The starting design is an 84-residue helical minibinder modelled against a YbjN domain-containing protein from Nocardioidaceae.

Target sequence: MSPADVVRTWLEDNEIAFEETEEGTFSFSLPGEKKLQTPVRLDLGPHALGVHAFVCRRPDEEFERVYRWLLERNMRMYAVAFGIDHHGDIYLDARLPLSSVTTDDLDRLLGSVLTYADEAFNTILELGFESSIRKEWAWRIERGESTANLEAFRGWLEQ

Starting design: MLNEKAEEKLEDFVDYLDEHGAIKDREESLEKIRDSLERNLKEENGLSGFFGELVEEYGLQLYALVSPSELVEFYEEAKELANQ

Predicted structure:
């Protein structure tokens, strides 16, 4: 069974809708509880399957706190690691040797991707986004912008 | 009610949300966001109303993908297109 056939079998067995290209790229999403959808791209190369899962855009602030937390979490994670791209967007990345592309290894790896993305989501937002959202909200109030923006955020901002 | 250009901009925005996991169901979200946009484009406080409705519906999933400033940019561009 080719590595591509293994990927297709795993996706079909898990009833995951996916898009496939002629270049060996598979795109799909994994459903979570806190991060409701985690987009994943798989890239078949000549020696390895690349795994790339989008977690969160570049934090608005507190980059050192967010990225330090991610680095520390990486030390306790199975087979995948948090990383950032050139823009600072947060991903989970892994490479799986083609000899390790089996449905059992994919199940373990992609299950870990989902779990780590889902478990980290709220912490990433608390560290890197809440203060920025509150600051922009306060700035809008100071400039005399509509109170409707304030009312829409009021419940969330009081947490 | 949206003209072709404004509708295309809306669909691109919803596709971006869908592709990056901010929404659960593309067609359902497209209808909800379209309805919100169309209603708020008729109001003087339309930006605030639209912003508030999207944040209430999608919450932190939205903020993990789109900054408040980017949402404002989308709204203002859609508004400009709708008036052509």
């Amino acid at each position: 069974m080719s590595p591509a056939d293994v990927v297709r079998t795993w996706l079909e067995d898990n009833e995951i809708a996916f898009e496939e290209t002629e270049e060996g790229t598979f795109s799909f999403s994994l459903p979570g509880e806190k991060k409701l959808q985690t987009p994943v791209r798989l890239d078949l190369g000549p020696h390895a399957l690349g795994v790339h899962a989008f977690v969160c855009r570049r934090p608005d602030e507190e980059f050192e706190r967010v990225y330090r937390w991610l680095l520390e979490r990486n030390m306790r994670m199975y087979a995948v690691a948090f990383g950032i791209d050139h823009h600072g967007d947060i991903y989970l990345d892994a490479r799986l040797p083609l000899s390790s592309v089996t449905t059992d290894d994919l199940d373990r790896l992609l299950g870990s991707v989902l779990t780590y993305a889902d478990e980290a989501f709220n912490t990433i937002l608390e560290l890197g986004f809440e203060s920025s959202i509150r600051k922009e909200w306060a700035w809008r109030i100071e400039r005399g912008e509509s109170t409707a923006n304030l009312e829409a955020f009021r419940g969330w901002l009081e947490q | 009610m949206l003209n072709e250009k404004a509708e295309e901009k809306l669909e691109d925005f919803v596709d971006y949300l869908d592709e990056h996991g901010a929404i659960k169901d593309r067609e359902e979200s497209l209808e909800k966001i379209r309805d919100s946009l169309e209603r708020n484009l008729k109001e003087e406080n339309g930006l605030s109303g639209f912003f508030g409705e999207l944040v209430e519906e999608y919450g932190l999933q939205l903020y993990a993908l789109v900054s408040p400033s980017e949402l404002v940019e989308f709204y203002e561009e859609a508004k400009e297109l709708a008036n052509q």

Binder helix 4 makes most of the contacts. Its Q61 hydrogen-bonds to the backbone of target K34 and L36, while its Y63 and A64 use their backbones to bond to target R57. Side chains along this helix, from L60 to L65, rest against the target's hydrophobic L36, F54, F121, L125, I133 and F153. Binder H20 in helix 1 also meets target F54, and binder F51 and V55 in helix 3 lie against target F153. All structures and binding effects here are computed, and would need testing by experiment.

## Y63V

Q: Is the Y63V variant a predicted gain, loss or neutral change for binding?

A: A gain. In binder helix 4, valine keeps the backbone hydrogen bond to target R57 and the contact with I133, and trades target F153 for F129 and W156. The binder shifts, bringing its V55 and P68 against target W137 and its L60 against target F121. The smaller side chain may let the helix settle better into this hydrophobic patch. Y63V is carried forward.

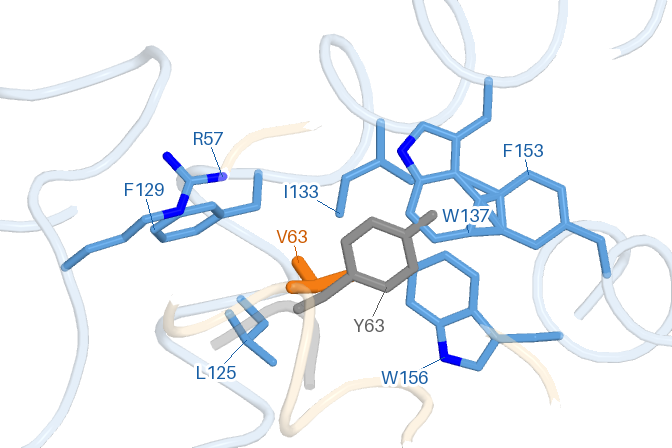
Y63V, with the old side chain gray, the new one orange and target residues blue, including R57, F129, I133, F153 and W156. Dashes in these pictures mark polar contacts in a single prediction; the text counts only contacts that most of the models share.

## V55S

Q: Is predicted binding diminished in the V55S variant?

A: No, it is about the same. Valine in binder helix 3 lies against target W137 and F153, whereas serine only grazes target N149. Binder L60 moves from target F121 to F153, and binder P68 and V72 lose target W137 and R140, respectively. The valine's contacts seem dispensable here, but serine brings no advantage and is not kept.

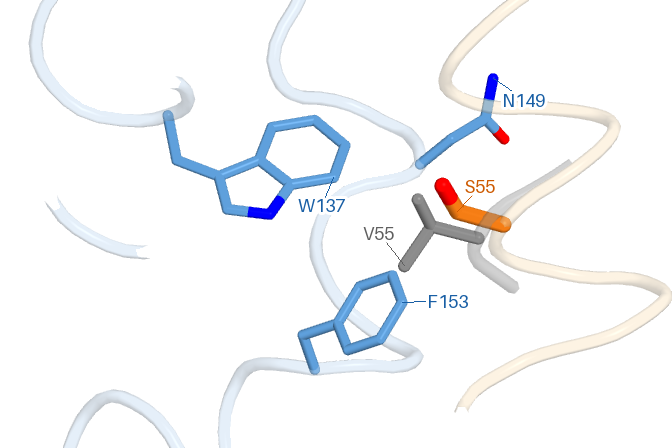
V55S with target W137, N149 and F153.

## S69D

Q: After S69D, is the binder expected to be worse than the best design so far?

A: No, it is predicted to bind far better. Serine in binder helix 5 brushes target E136 and R140, while aspartate has no persistent target contact in this model. Elsewhere, binder Q61 gains contact with target K35. Attraction to the positive target R140 is conceivable, but the contacts do not explain so large a gain. S69D joins Y63V.

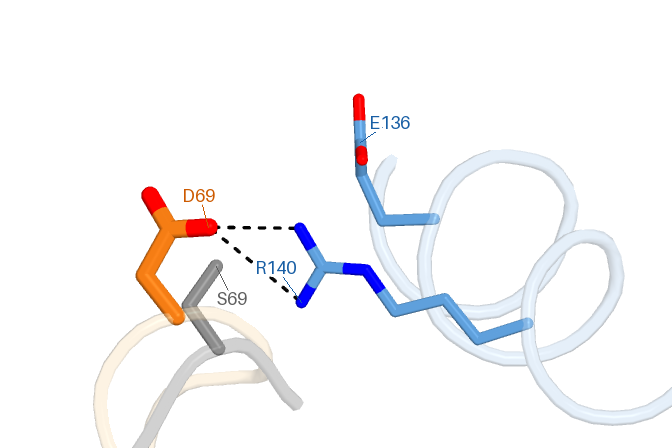
S69D with target E136 and R140.

## L71A

Q: Tell me whether the L71A variant gains or loses predicted affinity.

A: It loses a great deal. Neither side chain at this helix 5 position holds a steady contact with the target. Binder Q61 and V63 lose target K35 and F129, respectively, while binder A64 picks up F129 and binder L65 meets target F121. Leucine may support the binder's own packing in a way the much smaller alanine cannot. L71 stays.

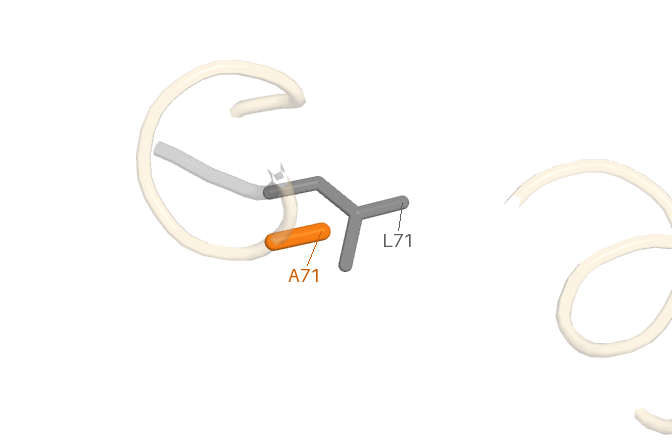
L71A, with the old binder overlaid on the new pose and no target residue near enough to draw.

## V55Y

Q: How should the V55Y variant be labelled for predicted binding: gain, loss or neutral?

A: Loss. In the best design so far, binder V55 only skims target N149. Tyrosine reaches target E136, but a bulky ring against a charged side chain may be a poor fit. Since serine is tolerated, this position seems to accept a small residue more readily than a large one. V55 stays.

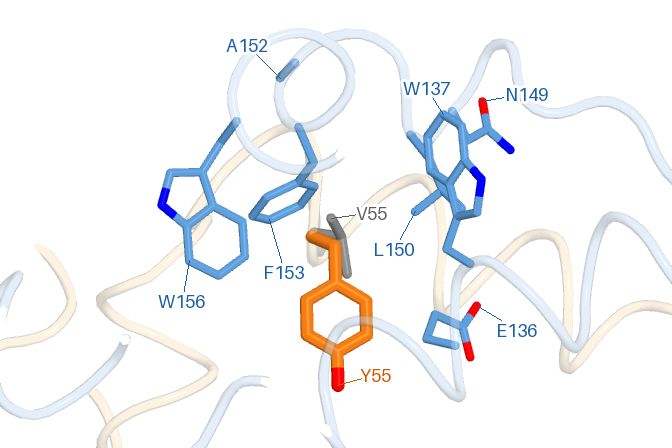
V55Y with target residues including E136, W137, N149 and F153.

## S67E

Q: Is modelled binding diminished in the S67E variant?

A: Yes, greatly. This binder loop serine lightly touches target R57. Glutamate lies against that arginine but also comes close to target D89, and repulsion between the negative charges is a plausible cost. The pose shifts: new contacts form with target Q37 and C56, but binder L60, Q61 and V63 lose target L125, K35 and F129, respectively. The mutation is dropped.

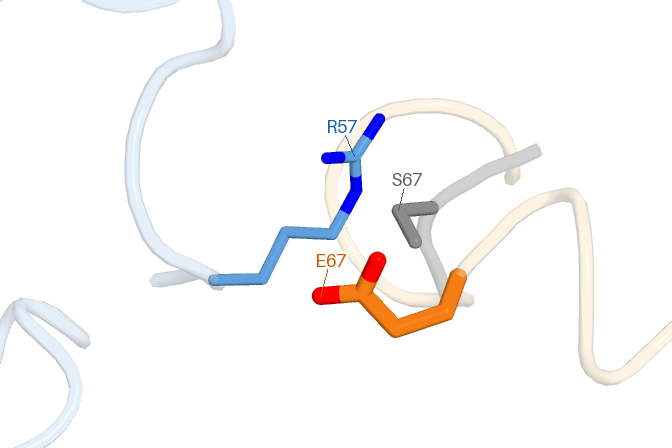
S67E with target R57.

## V63W

Q: Does V63W make a worse binder in the model than the best design so far?

A: Yes, it is predicted to bind far worse. The backbone bond to target R57 survives, but tryptophan leaves the hydrophobic target F129 for the polar S132 and E136. Binder V55 gains a backbone bond to target N149, and binder Q61 loses target K35. With tyrosine also behind valine, the site appears ill suited to large rings. V63 stays.

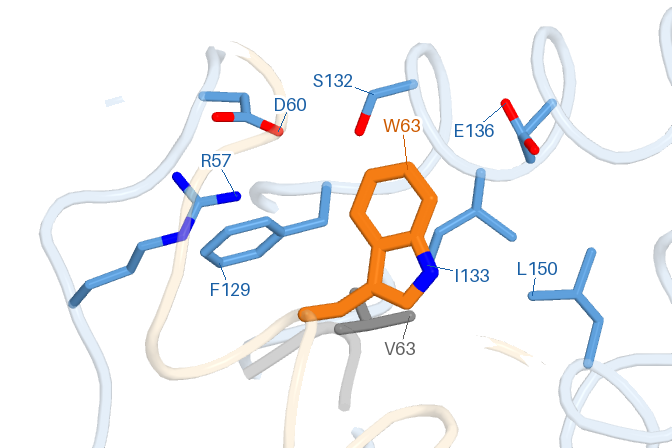
V63W with target residues including R57, F129, S132 and E136.

## L71M

Q: Does the L71M variant gain or lose computed affinity?

A: It loses affinity in the model. Like leucine, methionine makes no lasting target contact, and a new backbone bond from binder G52 to target N149 does not explain a loss. Methionine costs less than alanine, which would fit a need for hydrophobic bulk, ideally of leucine's shape, in binder helix 5. Leucine is retained.

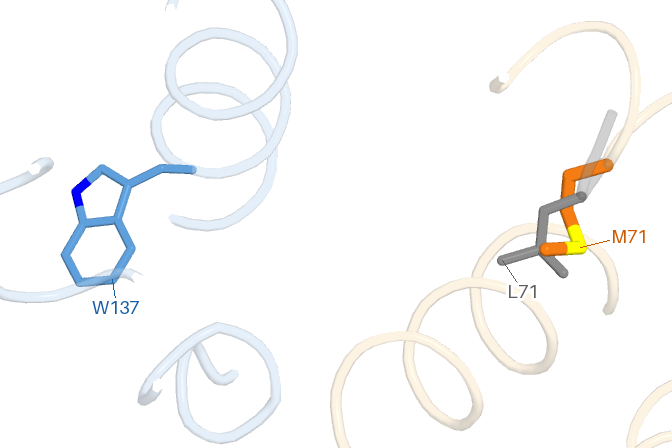
L71M with target W137.

## P68Q

Q: Is the P68Q variant a gain, a loss or neutral for predicted binding?

A: A large loss. Proline at the start of binder helix 5 sits lightly against target R57, S132 and E136. Glutamine hydrogen-bonds to target K135 and binder L60 gains target L150, but binder K24 and Q61 lose their packing against target L36 and K35, respectively. Proline's rigid ring may set the start of the helix, a role the new bond would not replace. P68 stays.

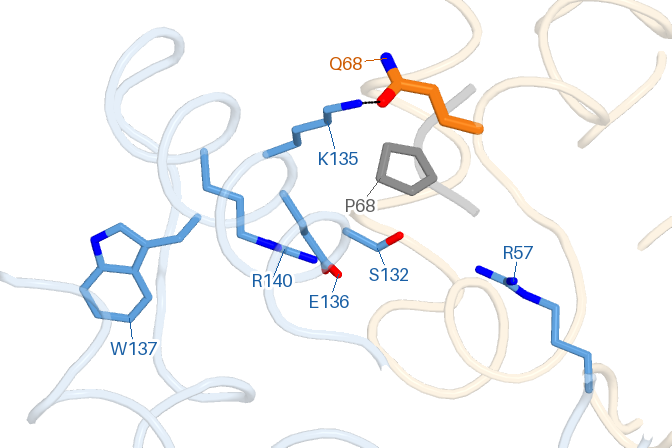
P68Q with target residues including R57, S132, K135 and E136.

## L65V

Q: Is predicted binding diminished in the L65V variant?

A: No, it is enhanced. Leucine in binder helix 4 presses against target F54, whereas valine only brushes F54 and target R57. Binder K24 and Q61 also lose packing against target L36 and K35, respectively, so added contact is not the explanation. A shorter side chain may simply fit more comfortably beside F54. L65V is carried forward, giving Y63V/L65V/S69D.

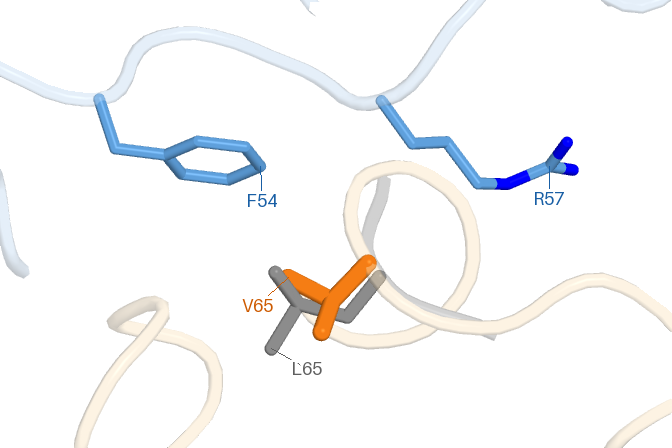
L65V with target F54 and R57.

## Q61L

Q: Is the binder expected to be worse after Q61L than the best design so far?

A: Yes, it is predicted to bind far worse. Glutamine in binder helix 4 hydrogen-bonds to the backbone of target K34 and L36 and rests against target L36 and F121. Leucine touches target K35 and L36 but has no amide to make those bonds. The binder shifts, and its F51 meets target W139. The glutamine probably anchors the helix to this target loop, and it is kept.

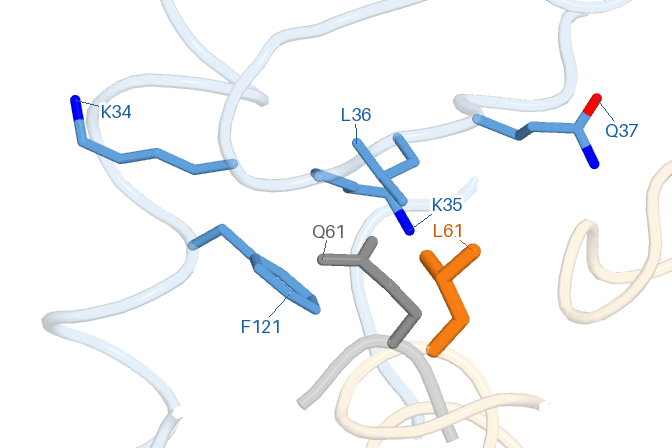
Q61L with target K34, K35, L36, Q37 and F121.

## D69S

Q: Tell me whether the D69S variant gains or loses modelled affinity.

A: Neither; predicted affinity is about unchanged. In the best design so far, binder D69 forms a salt bridge with target R140 but also sits near the negative target E136. Serine gives up both, so the effects may cancel, and binder P68 loses E136 too. The large benefit of S69D does not reverse here, suggesting that it depends on the surrounding design. D69 stays.

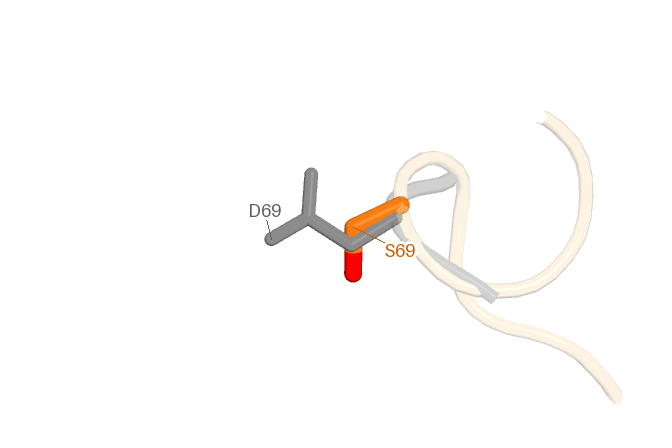
D69S, with the old binder superimposed on the new pose and no target residue close enough to show.

## V65M

Q: Which label fits the V65M variant's predicted binding: gain, loss or neutral?

A: Loss. Methionine packs against target F54, which valine merely grazes, and the pose shifts. Binder V66 gains a backbone bond to target R57, but binder V63 loses target I133 and binder P68 loses target E136. As with leucine, a longer side chain here may keep helix 4 from seating well. V65 stays.

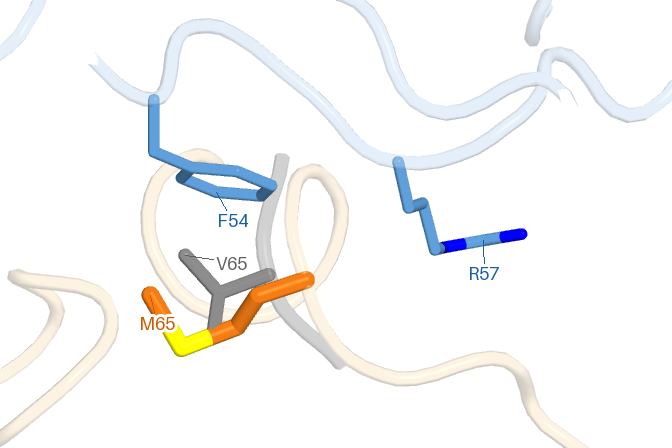
V65M with target F54 and R57.

## G21R

Q: Is computed binding diminished in the G21R variant?

A: Yes, diminished. This binder loop glycine makes only slight contact with target Q37 and P39. Arginine lies against both and hydrogen-bonds to target S29, so the contacts do not account for the loss. The loop may need a backbone shape that glycine adopts more easily. G21 is retained.

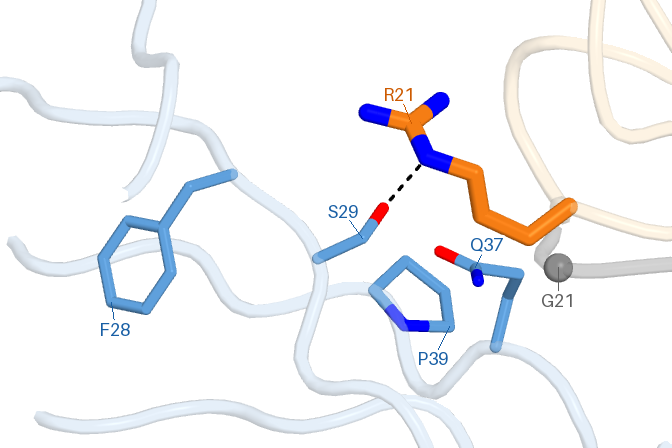
G21R with target F28, S29, Q37 and P39.

## A64Y

Q: Does A64Y leave the binder worse in the model than the best design so far?

A: Yes, it is predicted to bind worse. Alanine in binder helix 4 touches target F121 and bonds backbone to backbone with target R57. Tyrosine keeps both and adds the target's K35, V55, C56, I124 and L125, while binder P68 loses target E136. The ring may crowd a spot where the two backbones approach closely. A64 stays.

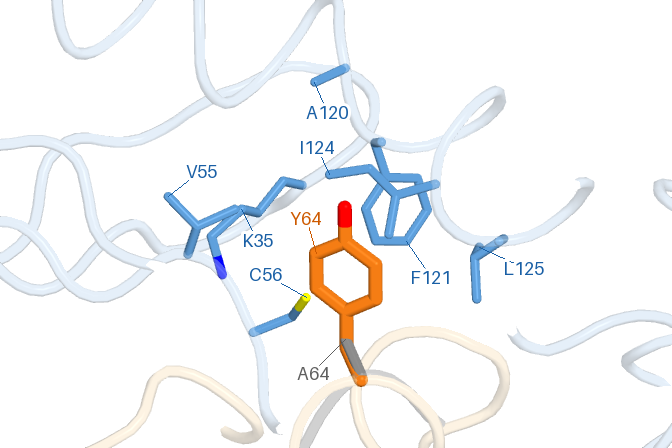
A64Y with target residues including K35, V55, C56, F121, I124 and L125.

## F51M

Q: Does the F51M variant gain or lose predicted affinity?

A: It gains affinity in the model. In the best design so far, F51 in binder helix 3 rests against target R140. Methionine keeps that contact and also reaches target W137, perhaps because its flexible chain can follow the tryptophan's face better than a rigid ring can. F51M is carried forward.

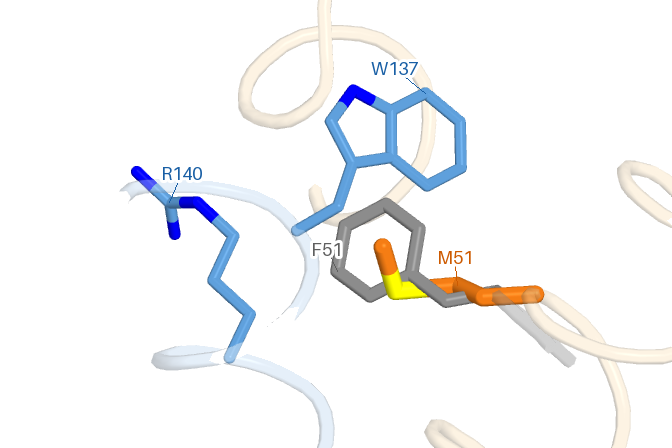
F51M with target W137 and R140.

## The overall best design

The best design is F51M/Y63V/L65V/S69D. It is predicted to bind far better than the start, and its interface is modelled with confidence.

Final sequence: MLNEKAEEKLEDFVDYLDEHGAIKDREESLEKIRDSLERNLKEENGLSGFMGELVEEYGLQLVAVVSPDELVEFYEEAKELANQ

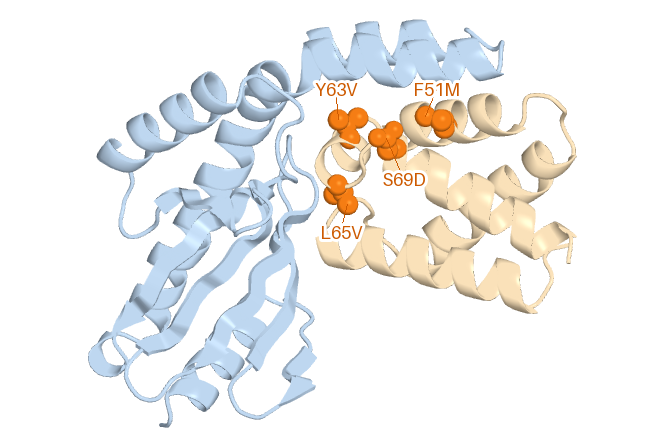
The whole final complex, with the target pale blue, the binder pale orange and the side chains that differ from the start as orange spheres.

## What this target wants

The predictions favor an interface built around binder helix 4. There, Q61 bonds to the backbone of target K34 and L36, and the backbones of binder positions 63 and 64 hold target R57. Binder L60, V63 and A64 cover the hydrophobic surface formed by target F121, L125, F129, I133 and W156. Compact side chains fare best in the middle of this interface: valine at 63, alanine at 64 and valine at 65.

Around this core, binder H20 meets target F54, and binder M51, V55, P68 and L71 gather around target W137. The models favor flexible methionine at binder position 51, a small residue at 55, proline at 68, leucine at 71 and glycine in the loop at 21. Binder D69 pairs with target R140, although serine does about as well once V65 is present.

The predictions argue against large rings at binder positions 55, 63 and 64, longer side chains at 65, a negative charge at 67 near target D89, and removing the amide at 61. On this target they favor a close, uncrowded fit with the hydrogen-bond anchors intact over simply adding contacts.